# Nanobody substitutions against an RNA-binding S4 domain

The target is an RNA-binding S4 domain-containing protein from Bacillota.

Target sequence: MRIDKFLKDSRLVKRRTIAKQLCDAKKIAVNDKKVKAGAEVKLADIITIEYAKMVLKVEIVSLKIELSKALASTCYEEVARVIKEDKTYDA

Starting nanobody, numbered sequentially along the chain: QVQLVESGGGLVQPGGSLRLSCAASRSNFSRLSAGWYRQAPGKERESVASHYSTGRIVYADSVKGRFTISRDNAKNTVYLQMNSLKPEDTAVYYCTTYDYRLSDRSWGQGTQVTVSS

Every structure here is a prediction, and every judgment of binding comes from those models rather than from measurement.

## The CDR2 and CDR3 loops

Q: In CDR2, the nanobody's Tyr52 hydrogen-bonds to target Glu59 and rests against target Val79. What follows from changing tyrosine 52 to glutamine?

A: The variant scores far below the parent sequence, the best design so far. It has no reliable pose. Glutamine can hydrogen-bond, but may not replace the ring's reach and packing.

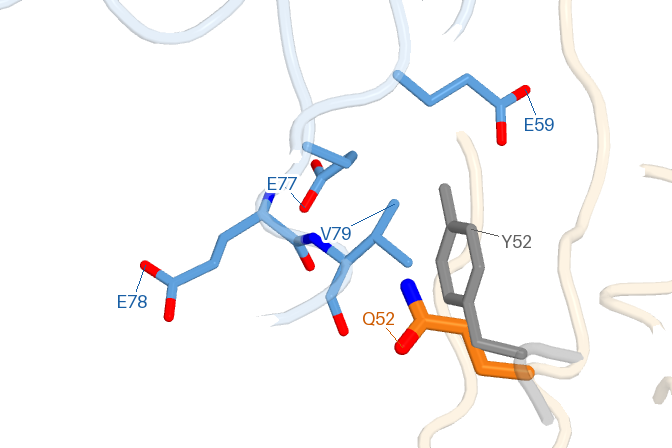
Tyrosine 52 to glutamine, overlaid on the parent pose near target Glu59, Glu77 and Val79, with the old side chain gray, the new one orange and target residues blue. In every panel, a dashed line is a polar contact in that particular model; the text counts only contacts that most of the models share.

Q: Binder Ser50 grazes target Glu59, while Tyr98 in CDR3 lies against target Asn31 and Ile46. How do serine 50 to valine and tyrosine 98 to proline fare together?

A: They are predicted to destabilize the complex greatly, and the model cannot place the binder with confidence. Proline may distort the loop, though either substitution could be responsible.

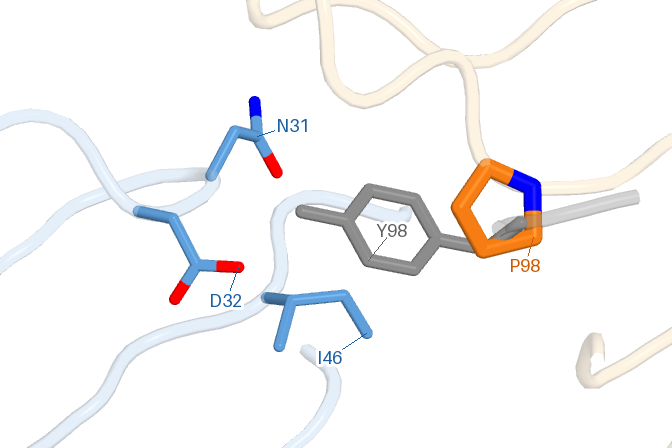
Tyrosine 98 to proline, overlaid on the parent pose near target Asn31, Asp32 and Ile46.

Q: What about tyrosine 98 to valine alone, at that same contact with target Asn31 and Ile46?

A: The score is essentially unchanged, and the parent sequence stays. Valine only brushes target Ile46 and Glu59. Other contacts rearrange, perhaps compensating: the backbone of binder Tyr100, for instance, gains a hydrogen bond to target Lys57.

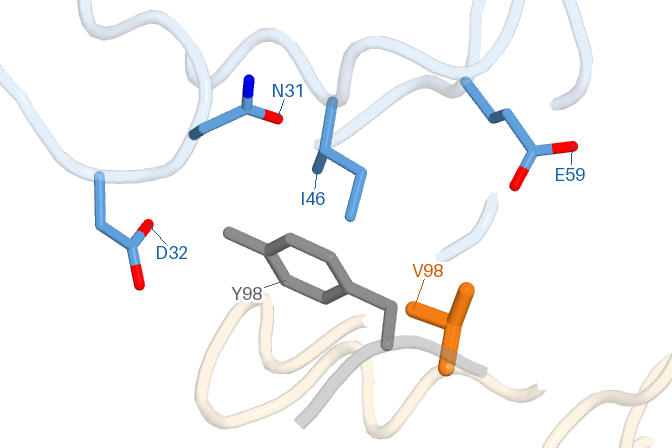
Tyrosine 98 to valine, with target Asn31, Asp32, Ile46 and Glu59.

Q: Binder Thr54 in CDR2 has no lasting contact with the target. What does threonine 54 to arginine do?

A: The modelled interaction gets weaker. No dependable pose emerges, and the contacts do not explain why.

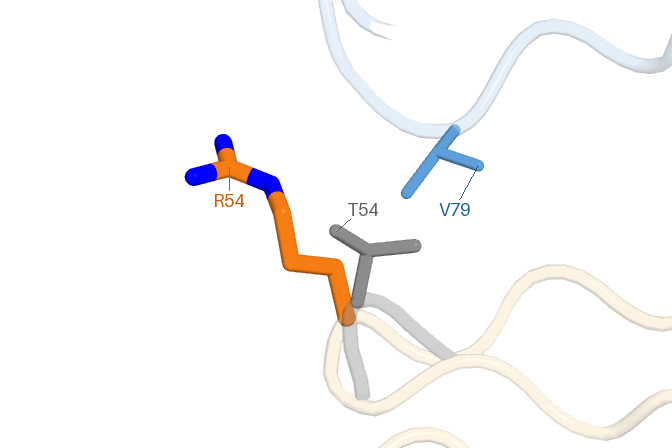
Threonine 54 to arginine, overlaid on the parent pose near target Val79.

Q: Returning to the ring against target Glu59 and Val79, how does tyrosine 52 to asparagine compare?

A: It scores about level with the parent sequence, which is retained. Asparagine scarcely reaches the target, and the pose shifts. Binder Tyr98 gains hydrogen bonds to target Asp32 and Lys57, while the framework loses contacts with target Leu43 and Glu59. The tie probably reflects a different fit.

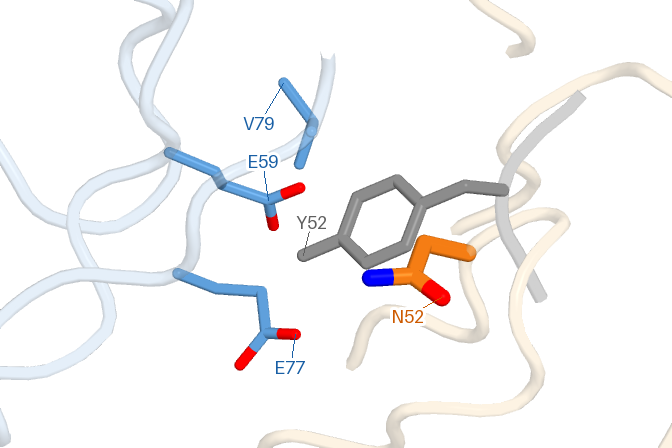
Tyrosine 52 to asparagine, with target Glu59, Glu77 and Val79.

Q: Binder Arg105 in CDR3 packs against target Ala44 and hydrogen-bonds to its backbone, and Tyr98 meets target Asn31 and Ile46. What comes of tyrosine 98 to histidine with arginine 105 to phenylalanine?

A: This variant scores far below the parent sequence. Its pose is uncertain. Phenylalanine's side chain cannot donate a hydrogen bond, but histidine may contribute too.

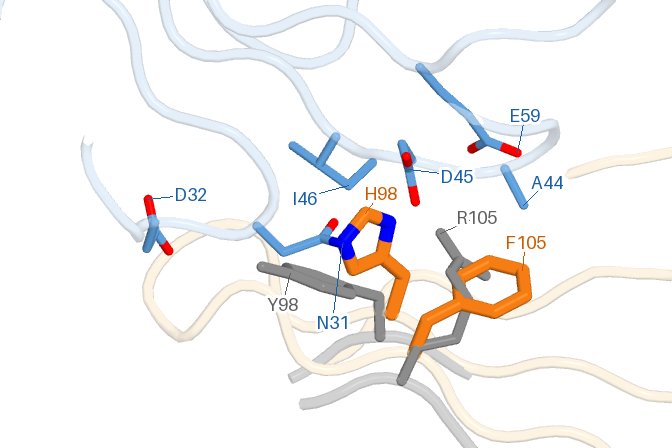
Tyrosine 98 to histidine and arginine 105 to phenylalanine, overlaid on the parent pose near target Asn31, Ala44, Ile46 and Glu59.

## Around target Glu59 and Val79

Q: Binder Ser50 lightly touches target Glu59, and Tyr100 leans on target Val79. How does the complex respond to serine 50 to lysine plus tyrosine 100 to phenylalanine?

A: The pair is predicted to stabilize it, and this variant becomes the parent sequence. Lys50 forms salt bridges with target Glu59 and Glu77, and binder Tyr52 adds a hydrogen bond to Glu77. Phe100 packs against target Ile46, Lys57 and Val79. A positive charge suits the acidic pair, and a ring without a hydroxyl plausibly suits the largely nonpolar patch, but their shares cannot be separated.

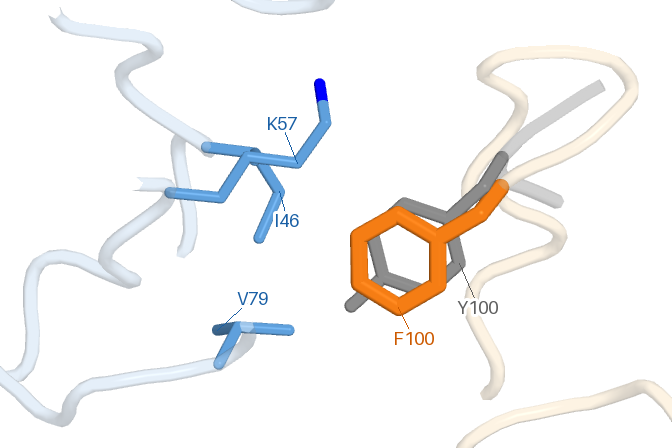
Tyrosine 100 to phenylalanine, with target Ile46, Lys57 and Val79.

Q: Binder Phe100 occupies that patch, and Arg105 now pairs with target Glu59 besides holding Ala44. What happens with phenylalanine 100 to tyrosine and arginine 105 to leucine?

A: The modelled interaction gets much weaker, leaving no trustworthy pose. Leucine cannot form a salt bridge, and the restored hydroxyl may also cost something.

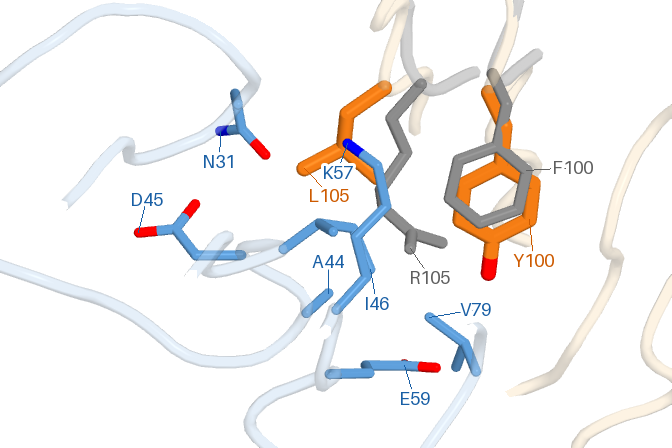
Phenylalanine 100 to tyrosine and arginine 105 to leucine, with target Ala44, Ile46, Lys57, Glu59 and Val79.

## CDR1 and the charged positions

Q: Binder Arg31 in CDR1 makes no persistent target contact. What is the effect of arginine 31 to asparagine?

A: The variant scores above the parent sequence and replaces it. Asparagine makes no stable contact either, so the interface offers no explanation.

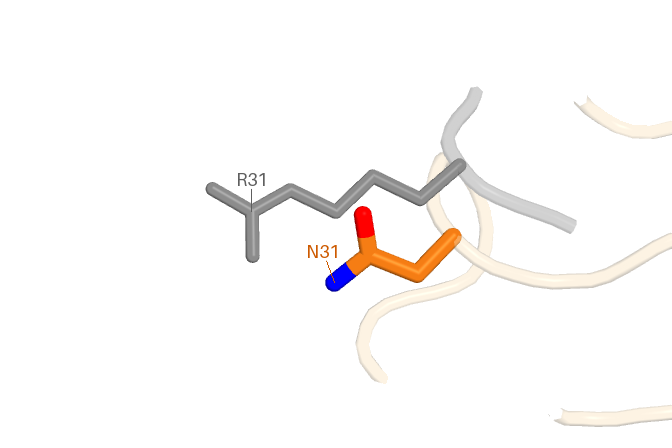
Arginine 31 to asparagine, with no target residue close enough to draw.

Q: Binder Lys50 bridges target Glu59 and Glu77, while Asp104 has no regular partner on the target. Where do lysine 50 to serine and aspartate 104 to valine lead?

A: They are predicted to destabilize the complex. Both salt bridges vanish, as does binder Tyr52's hydrogen bond to target Glu77, and Val104 finds no steady contact. Losing lysine is the likelier cause, although it is not isolated.

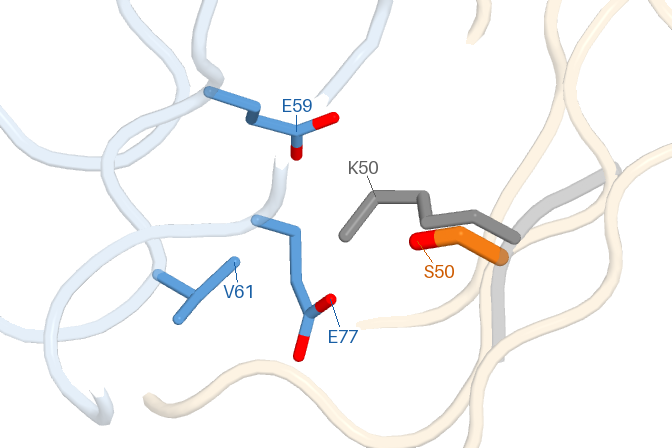
Lysine 50 to serine, with target Glu59, Val61 and Glu77.

Q: Binder Arg105 engages target Ala44 and Glu59. What does arginine 105 to phenylalanine do by itself?

A: The score falls far below that of the parent sequence, and no convincing pose remains. This substitution is enough alone, probably because the ring supplies neither arginine's charge nor its hydrogen-bond donors.

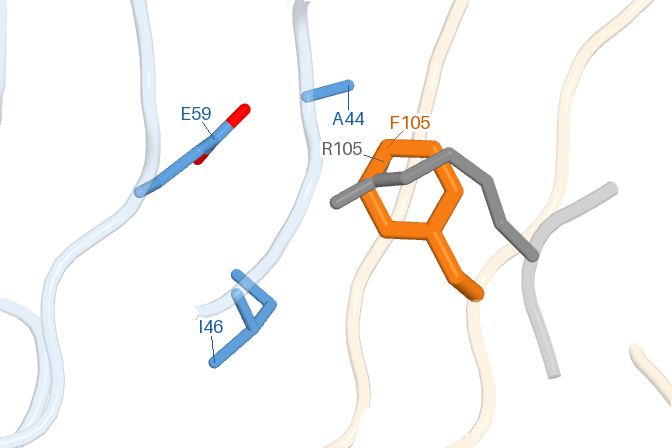
Arginine 105 to phenylalanine, overlaid with the old side chain near target Ala44, Ile46 and Glu59.

## CDR3 beside target Asp32

Q: Binder Tyr98 now hydrogen-bonds to target Asp32 and packs against target Ile46. How does tyrosine 98 to leucine fare?

A: It is predicted to destabilize the complex severely, with no settled pose. The lost hydrogen bond may matter, but valine also lacks a hydroxyl and was tolerated earlier, so side-chain shape or the changed parent sequence may count too.

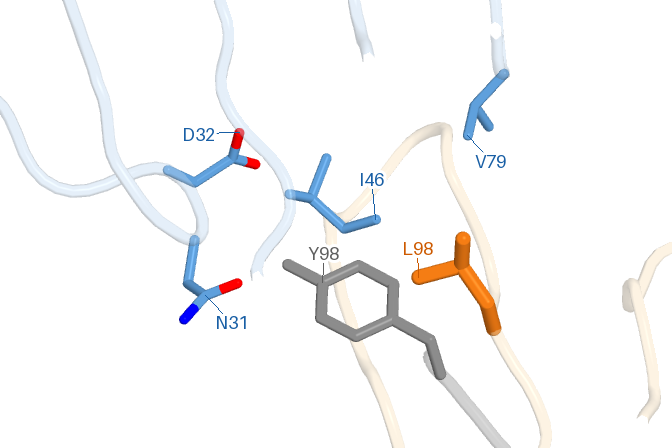
Tyrosine 98 to leucine, with target Asn31, Asp32, Ile46 and Val79.

Q: Binder Ser103 touches and hydrogen-bonds to target Asp32. What results from serine 103 to glycine?

A: The modelled interaction gets stronger, and the substitution enters the parent sequence. Glycine only skims target Asn31, Asp32 and Lys33, but binder Tyr98 gains packing against target Asn31, and Tyr52 against target Glu77. Extra room or flexibility may let the binder settle better.

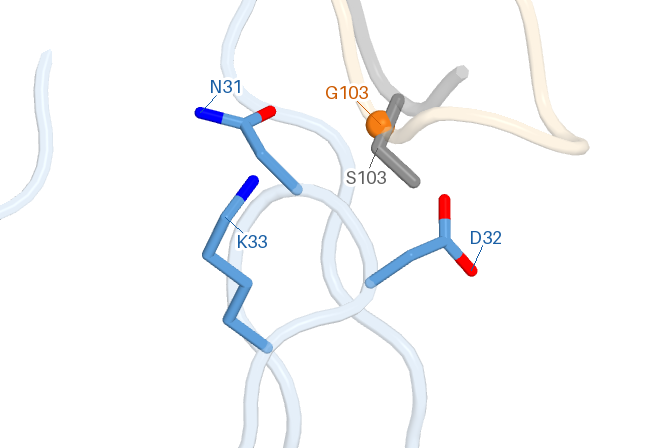
Serine 103 to glycine, with target Asn31, Asp32 and Lys33.

Q: Binder Phe100 sits against target Ile46, Lys57 and Val79, and Leu102 grazes target Lys33. What about phenylalanine 100 to tyrosine with leucine 102 to isoleucine?

A: The variant scores far below the parent sequence. Tyrosine keeps target Lys57 and Val79 but loses Ile46, and isoleucine has no consistent contact. The hydroxyl may fit poorly, or isoleucine's branching may disturb the loop.

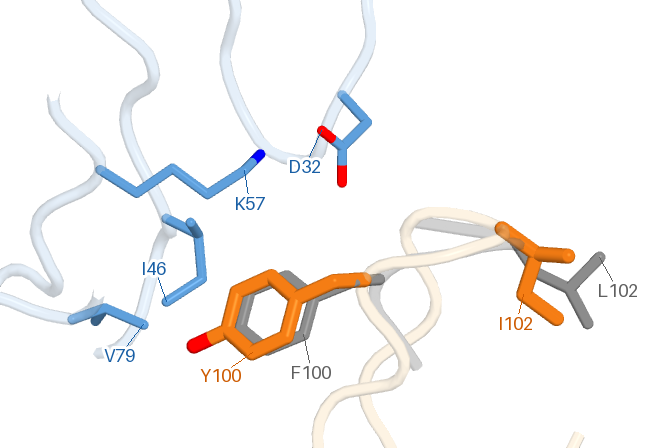
Phenylalanine 100 to tyrosine and leucine 102 to isoleucine, with target Asp32, Ile46, Lys57 and Val79.

## CDR2 facing target Glu77

Q: Binder Tyr52 now hydrogen-bonds to target Glu59 and Glu77 and packs against Glu77 and Val79. What follows from tyrosine 52 to isoleucine?

A: The modelled interaction becomes far weaker, and the binder's placement is unreliable. Isoleucine presumably offers the glutamates nothing, while lacking the ring's flat surface.

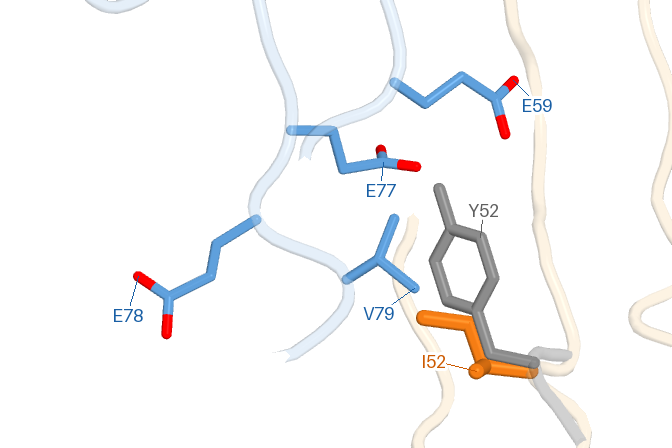
Tyrosine 52 to isoleucine, overlaid on the parent pose near target Glu59, Glu77 and Val79.

Q: With Tyr52 holding those same contacts and Gly103 skimming target Asn31, Asp32 and Lys33, how do tyrosine 52 to lysine and glycine 103 to leucine compare?

A: Together they score far below the parent sequence, without a credible pose. A second lysine beside binder Lys50 may be unfavorable, or leucine may crowd the loop.

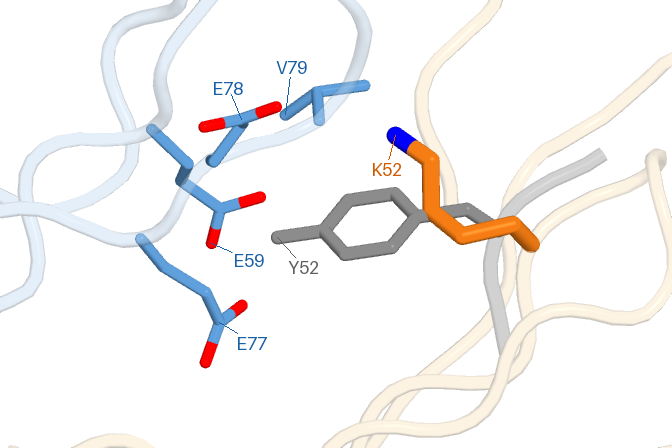
Tyrosine 52 to lysine, overlaid on the parent pose near target Glu59, Glu77 and Val79.

## What this target wants from a binder

The best design carries arginine 31 to asparagine, serine 50 to lysine, tyrosine 100 to phenylalanine and serine 103 to glycine. It scores far above the start, with a confidently predicted interface.

Final sequence: QVQLVESGGGLVQPGGSLRLSCAASRSNFSNLSAGWYRQAPGKERESVAKHYSTGRIVYADSVKGRFTISRDNAKNTVYLQMNSLKPEDTAVYYCTTYDFRLGDRSWGQGTQVTVSS

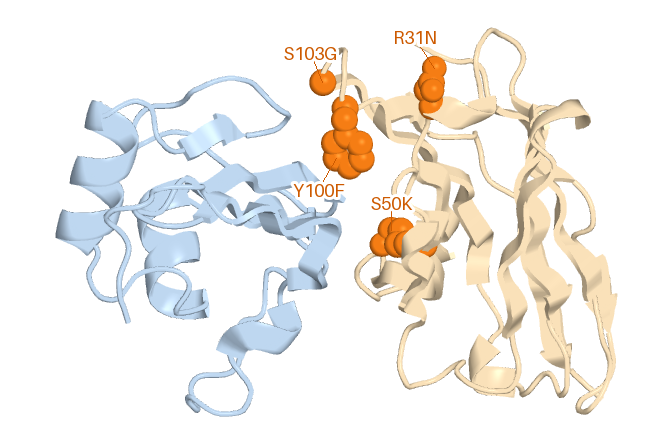
The final complex, with the target pale blue, the binder pale orange and the substituted side chains as orange spheres.

The predictions favor positive charges and hydrogen-bond donors facing target Glu59 and Glu77, supplied by binder Lys50 and Tyr52, with Arg105 linking Glu59 to the Ala44 backbone. They favor aromatic packing nearby: binder Phe100 on target Ile46, Lys57 and Val79, and Tyr98 on target Asn31 and Ile46, hydrogen-bonding to Asp32. Glycine is preferred at binder position 103, and asparagine at 31 for reasons the contacts leave open. Framework residues Tyr37, Glu44, Arg45, Ser47 and Trp107, never varied, cover target Leu43, Ala44, Val61 and Lys64.

The models argue against nonpolar replacements for binder Arg105, glutamine or isoleucine at 52, leucine at 98 and arginine at 54. Asparagine at 52 and valine at 98 merely match the starting design, and both rearrange other contacts.